Client: A lone phenylalanine, flanked by arginines, is the only aromatic residue at this site on a putative Nocardia enzyme related to lactoylglutathione lyase. How do variants of a nanobody against it compare?

The target: MINVRYIVDDVDVAVRFYTERLGFAVVMHAPADFAMLDREGLRLLLNRPGAGGAGRSDDRGRPPEPGGWNRFQLAVPDVDEALAELDRAGVPVRTGVVGGGGGRQAVIEDPAGNPIELFEPKTNE

The starting nanobody: QLQLVESGGGLVQAGGSMRLSCAASRNIEWSYMGWHRQAPGKQRELVAKIIGGSTYYADSVKGRFTISRDNTKNTVYLQMNSLKVEDTAVYYCAAGSSSGTWQYWGQGTQVTVSS

Co-folded model of the target and the binder:
């Protein structure tokens, strides 16, 4: 089993976001501190800074923070449609639709500012 | 772009009540929404903020001010009760992300509390 951990400043708000906007299901929820969500075999761990071992500061005293560029990817049949729907729902858009060798992608943000990639593979795959 | 427009400010006597509104040009449910104020000669300060059901209040307004949101109208409110002369300021609506930056601001509405 492979887990992805996202640091979030408000776990309960993030649980609402991922369940209501991105179709995740709750596996376990410790209010305020931690949640484990699942969608299509992606196990997403939502962790508050300061909660548990994973929330501890590093050896230089720096707390974990949301943000950055590393992200998980959600495959979608039509990235323009998916992005338009999420934008209407108030989901922040970091990067609009761009094309590449494997298809098209966009990047949205969760309430903590972590990136999530939406990816539309090429139609002949 | 997100546009924010404040309304509801004006003149009120100390001890009175006033409700400010902030209309957003699109859905704001997943943004941090907040009210800030700037009194003459002072720095702008956060008064209250809301995301989801979570709220925060500056100590100077706790128990007197209430922030709320109506997502069907894309509107945030600040209910101000038991107003004091020191609450006199320009009040600004703002929207941001949890990364701590307020990216969008209204032009402000004046609140004047007279003794």
């Amino acid at each position: 089993m492979i887990n992805v951990r996202y640091i979030v400043d408000d776990v309960d708000v993030a649980v609402r976001f991922y369940t209501e906007r991105l179709g995740f299901a709750v596996v376990m929820h410790a209010p305020a501190d931690f949640a484990m969500l699942d969608r299509e075999g992606l196990r997403l761990l939502l962790n508050r800074p300061g909660a548990g071992g994973a929330g501890r500061s590093d050896d230089r005293g720096r707390p974990p923070e949301p943000g950055g560029w590393n992200r998980f990817q959600l495959a979608v049949p039509d990235v323009d449609e998916a992005l338009a729907e999420l934008d209407r729902a108030g989901v922040p858009v970091r990067t609009g639709v761009v094309g590449g060798g494997g298809g098209r992608q966009a990047v949205i943000e969760d309430p903590a500012g972590n990136p999530i990639e939406l990816f539309e593979p090429k139609t002949n795959e | 772009q997100l546009q924010l427009v404040e309304s509801g400010g004006g003149l009120v006597q100390a001890g009175g009540s006033m409700r400010l509104s902030c209309a957003a040009s699109r859905n704001i449910e997943w943004s941090y929404m907040g009210w800030h104020r700037q009194a003459p000669g002072k720095q702008r300060e956060l008064v209250a903020k809301i995301i989801g059901g979570s709220t925060y209040y500056a100590d100077s307004v706790k128990g007197r001010f209430t922030i709320s949101r109506d997502n069907t109208k894309n509107t945030v409110y600040l209910q101000m009760n038991s107003l004091k002369v020191e609450d006199t300021a320009v009040y600004y609506c703002a929207a941001g992300s949890s990364s701590g930056t307020w990216q969008y601001w209204g032009q402000g509405t004046q609140v004047t509390v007279s003794s």

Consultant: However believable they seem, the structures and binding effects here are all computed, not measured. Numbering runs sequentially along each chain, without an antibody scheme. Each variant faces the incumbent, meaning the best design so far.

Client: Evaluate N27->L/S99->L against the start. In the binder, N27 of CDR1 rests on target A89, while S99 of CDR3 has no lasting contact.

Consultant: It probably underperforms, so the start stays. The variant has no reliable modelled placement. Leucine may suit position 27 less well than a polar amide does, but either mutation could be responsible.

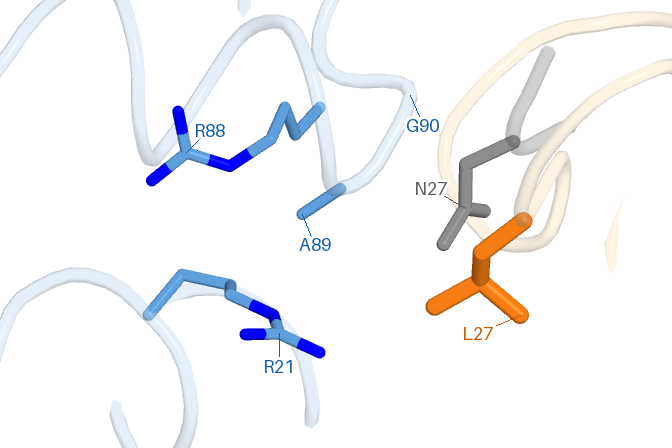
N27->L beside target R21, R88, A89 and G90, with the old side chain gray, the new one orange and target residues blue. Throughout, dashed lines are the polar contacts of just the one model drawn; the description keeps to bonds found in a majority of the models.

Client: How would W30->V change the interaction? This CDR1 tryptophan lies against target V13, R16, F17, R21, V91 and P111.

Consultant: It would weaken it greatly, by prediction, and W30 is kept. No trustworthy binding geometry emerges. Valine is hydrophobic too, but presumably far too small to span the surface between the target's helix and loops.

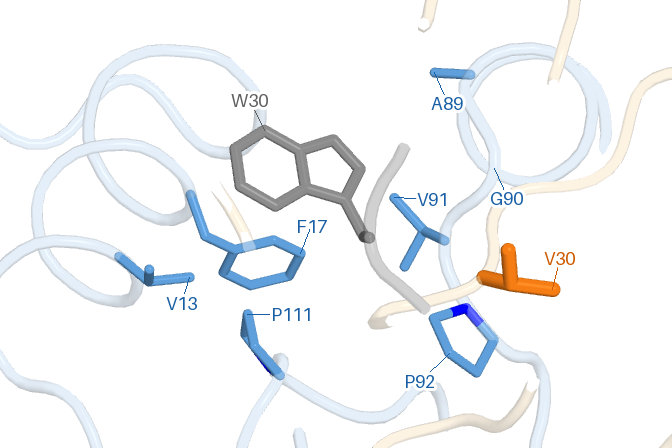
W30->V laid onto the earlier pose, among target V13, F17, V91 and P111.

Client: Judge R26->T, which replaces a CDR1 arginine salt-bridged to target D87. Does binding drop?

Consultant: No, predicted binding holds about steady, and the incumbent stays. T26 finds no regular partner, while binder W30 gains a backbone hydrogen bond with target G90 and binder I51 meets target P111. Those may compensate, or the salt bridge may be worth little.

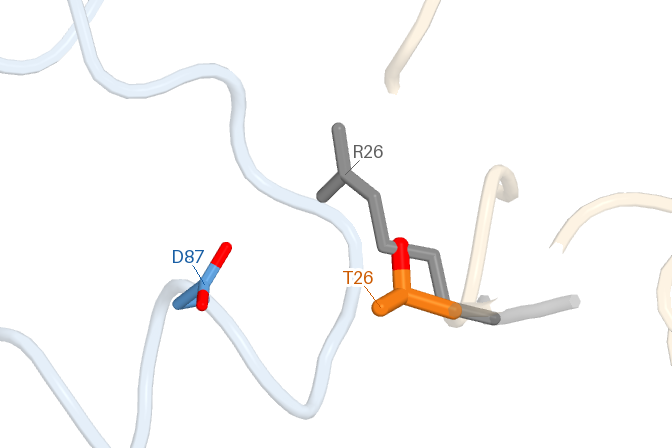
R26->T beside target D87.

Client: How would you describe the impact of N27->W, at the binder asparagine touching target A89?

Consultant: Strongly negative, most likely, so N27 remains. The nanobody cannot be placed with any certainty. I infer that a bulky indole is hard to accommodate against this target loop.

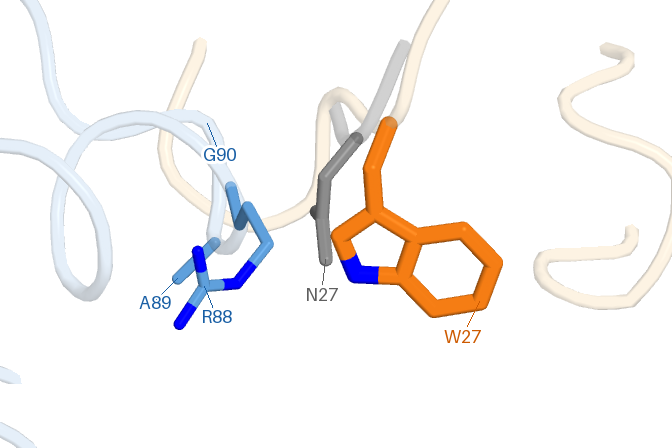
N27->W near target R88, A89 and G90.

Client: Report the expected outcome of S54->T/Q103->E. Neither S54 in CDR2 nor Q103 in CDR3 touches the target consistently.

Consultant: Predicted binding improves, making this the incumbent. T54 hydrogen-bonds to target D10 and nestles against it, binder I51 reaches target P111, and E103 has no steady partner. Threonine keeps serine's hydroxyl and adds a methyl that may orient it and supply packing. That points toward T54, although neither mutation is isolated.

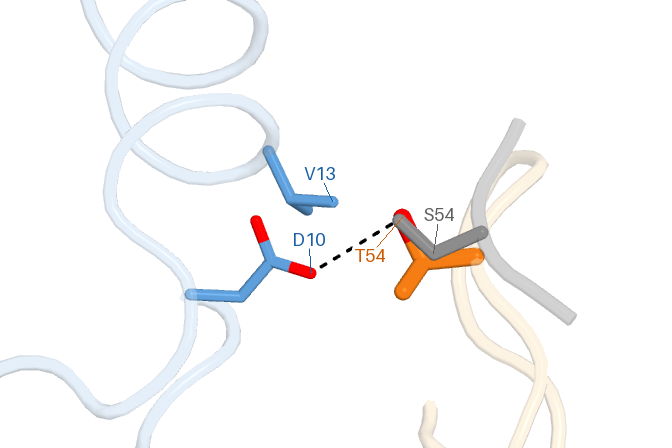
S54->T beside target D10 and V13.

Client: Evaluate Y32->W against that incumbent. The CDR1 tyrosine hydrogen-bonds to target D9.

Consultant: It is predicted to outperform it and is carried forward. W32 leans on target V13 and hydrogen-bonds to the backbone of P111. Binder T54 adds a hydrogen bond to target R16, and binder S97 pairs backbones with target G113. Indole plausibly helps by offering more nonpolar surface while keeping a hydrogen-bond donor.

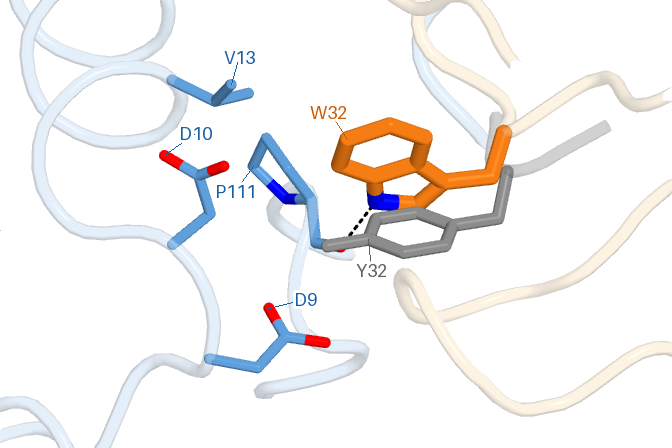
Y32->W with target D9, D10, V13 and P111.

Client: How would G100->N change the interaction? This CDR3 glycine only grazes target D9.

Consultant: It likely wouldn't change predicted binding, so G100 stays. N100 holds no lasting contact. Binder R26 picks up a salt bridge with target D87, while binder W32 leaves target V13. Position 100 seems peripheral, giving the amide little to do.

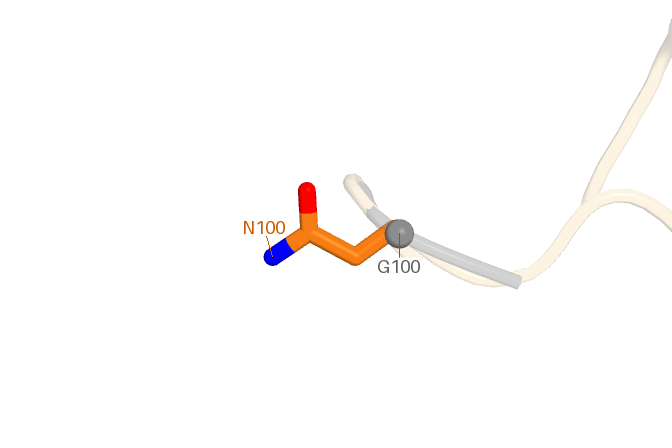
G100->N, with the old binder laid onto the new pose and no target residue near enough to draw.

Client: Judge E29->Y/W30->Q. Binder E29 salt-bridges target R21, and W30 covers the target patch around F17 while pairing backbones with G90. Does binding drop?

Consultant: Yes, it is expected to drop steeply, and neither mutation is kept. There is no dependable arrangement to inspect. Losing the large ring is a likely cause, as with valine, but removing the salt bridge could contribute.

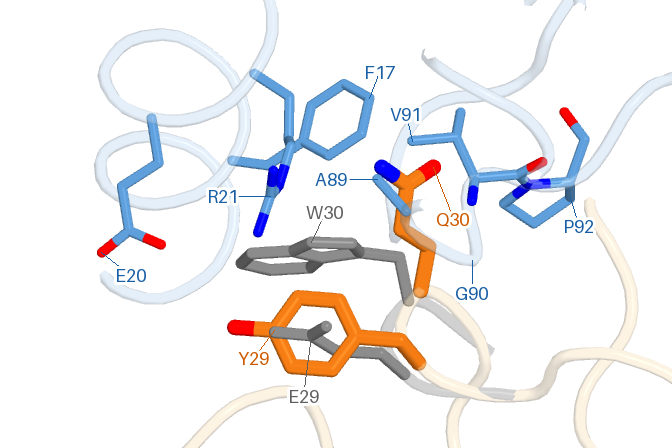
E29->Y/W30->Q laid onto the earlier pose, near target F17, E20, R21 and G90.

Client: What is the impact of W32->F/I51->F? Binder W32 touches target V13 and bonds to the P111 backbone, and I51 in CDR2 sits against both residues.

Consultant: Very negative, most likely, leaving the incumbent in place. The modelled complex is too uncertain to yield contacts. Phenylalanine lacks tryptophan's donor at 32 and may crowd the space isoleucine fits at 51, but the two effects cannot be separated.

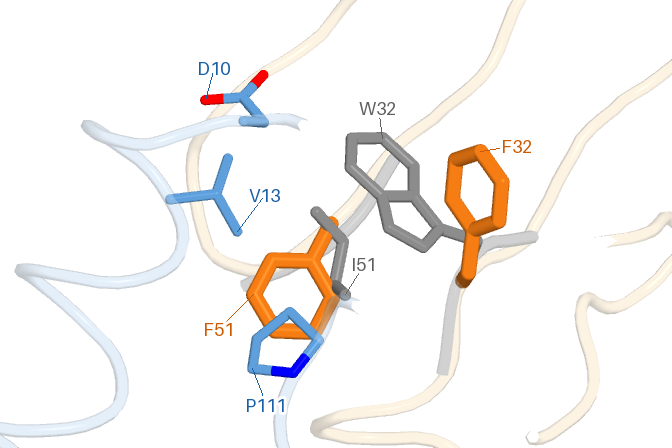
W32->F/I51->F laid onto the earlier pose, by target D10, V13 and P111.

Client: Report the expected outcome of N27->R/S97->T. Binder N27 now hydrogen-bonds to the target's R88 backbone and touches G90, while S97 in CDR3 pairs backbones with target G113.

Consultant: Predicted binding is severely impaired, so both are set aside. No convincing placement appears. Arginine may be too large at 27, as tryptophan seems to be, or threonine's branch may disturb the close backbone approach at 97.

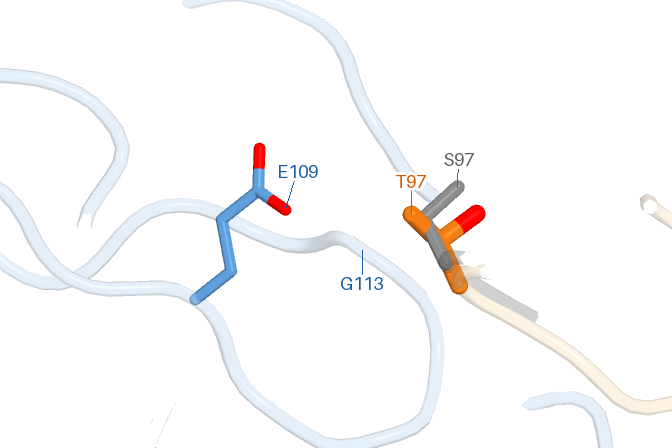
S97->T laid onto the earlier pose, beside target E109 and G113.

Client: Evaluate N27->E, which starts from those same contacts with target R88 and G90.

Consultant: It probably matches the incumbent, which stays. The pose shifts and E27 rests on target A89. Binder E29 switches its salt bridge from target R21 to R16, nearing the like-charged E20. Binder W30 loses target G90, while binder R26 bonds to the target's D87 backbone. These trades may cancel, suggesting that position 27 tolerates a polar side chain of modest size.

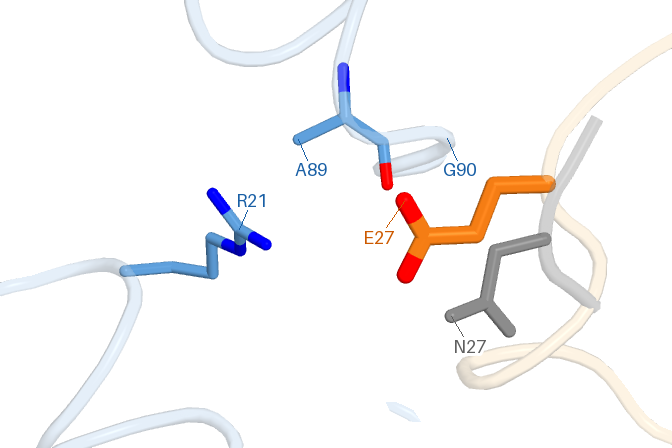
N27->E near target R21, A89 and G90, with the old binder laid onto the new pose.

Client: How would E29->D/G100->R change the interaction? Binder E29 pairs with target R21, and G100 brushes target D9.

Consultant: It would strengthen it, by prediction, and this becomes the incumbent. Yet D29 only skims target V13 and R16, and R100 scarcely reaches target E65 and P66. The pose shifts: binder N27 moves its hydrogen bond from the target's R88 backbone to that of A89, and binder W30 takes over target V13 from W32 but loses its backbone bond to G90. A shorter acid may let CDR1 settle differently, but the contacts neither explain the gain clearly nor assign it to one mutation.

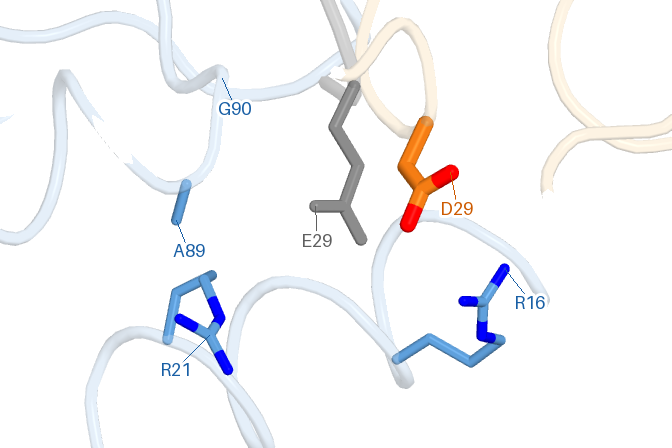
E29->D with target R16, R21, A89 and G90.

Client: Judge W30->K. The tryptophan now spans target V13, R16, F17, R21, G90, V91 and P111, and bonds to the A89 backbone. Does binding drop?

Consultant: Yes, computed binding falls sharply, and W30 stays. The variant finds no credible docking position. Lysine is long but has no flat face, and it would bring positive charge toward the target's arginines. Like valine and glutamine, it probably cannot replace the ring's broad packing.

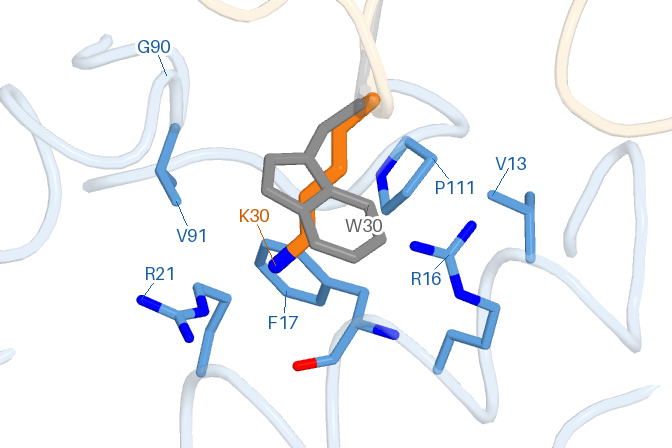
W30->K laid onto the earlier pose, among target R16, F17, R21, V91 and P111.

Client: Describe the impact of T54->R/S98->Y. Binder T54 sits against target D10, hydrogen-bonding through side chain and backbone, and S98 in CDR3 lightly touches target A112 and G113.

Consultant: Heavily negative, most likely, so the incumbent stands. The predicted placement is unreliable. Arginine could complement an aspartate, but may be too long for this close contact. Tyrosine could equally crowd the target loop beside position 98.

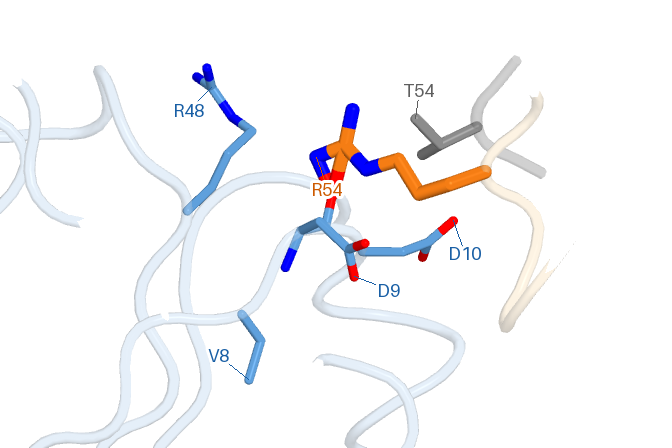
T54->R near target V8, D9, D10 and R48.

Client: Report the expected outcome of S31->W. This CDR1 serine has no persistent target contact.

Consultant: Predicted binding improves, and the variant takes over as incumbent. W31 lies against target P92 and hydrogen-bonds to the G90 backbone. Aromatic rings pack well on proline, so the indole probably claims surface that serine cannot reach. The gain comes despite binder E103 approaching the like-charged target E109.

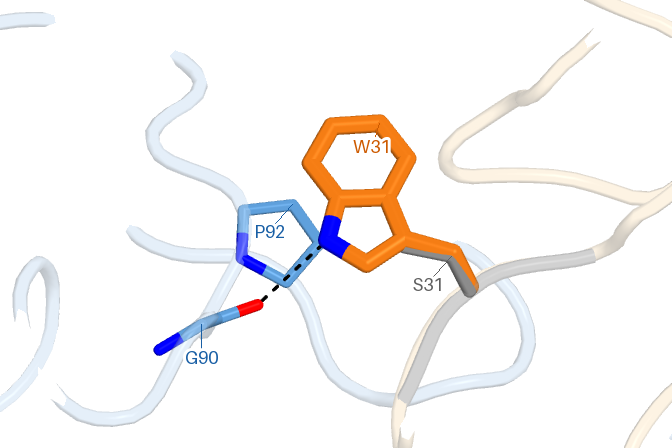
S31->W beside target G90 and P92.

Client: Evaluate T54->H. The binder's threonine still has its packing and hydrogen bonds with target D10.

Consultant: It probably underperforms the incumbent, so T54 is retained. H54 touches target V13 in place of D10. CDR1 also rearranges: W30, W31 and W32 lose hydrogen bonds to target A89, G90 and D9 respectively, though others form to the target backbone. The larger ring seemingly cannot reproduce threonine's close fit to the aspartate.

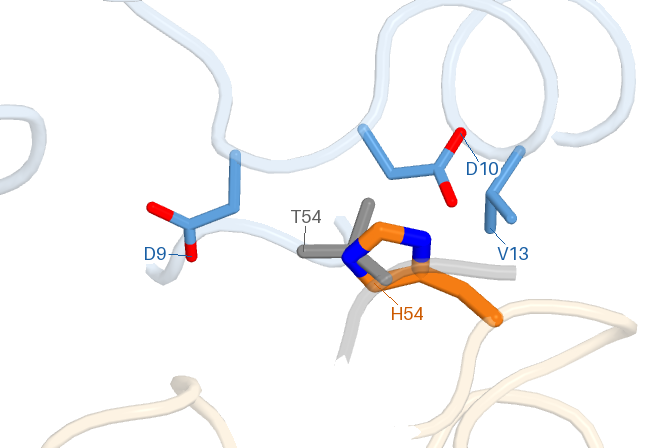
T54->H with target D9, D10 and V13.

Client: Which design ranks highest overall?

Consultant: The one carrying E29->D/S31->W/Y32->W/S54->T/G100->R/Q103->E. It is predicted to bind far better than the start, with a confidently modelled interface.

Its sequence: QLQLVESGGGLVQAGGSMRLSCAASRNIDWWWMGWHRQAPGKQRELVAKIIGGTTYYADSVKGRFTISRDNTKNTVYLQMNSLKVEDTAVYYCAAGSSSRTWEYWGQGTQVTVSS

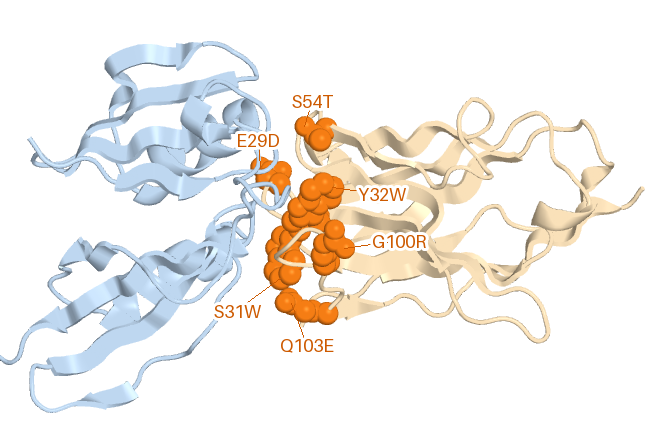
The whole final complex, target pale blue and binder pale orange, with side chains that differ from the start as orange spheres.

Client: What does this target want from a binder?

Consultant: The predictions favor a CDR1 built around adjacent tryptophans, each combining packing with a hydrogen bond. W30 covers the target's F17 patch, W31 takes P92 and the G90 backbone, and W32 ends up on D9. Beside them, they favor a modest polar residue at 27 against target A89 and G90. The best design also has an aspartate at 29, salt-bridged to target R16, though its benefit is not separated from that of R100.

In CDR2, they favor keeping isoleucine at 51 against target P111 and a small hydroxyl-bearing residue at 54 against D10. In CDR3, the compact S97 bonds to target E109 and G113. Positions 26 and 100 look more forgiving.

Avoid replacing W30 or putting bulky side chains at 27 or 54. Be wary of enlarging 51, 97 or 98 too, though that evidence comes only from paired mutations.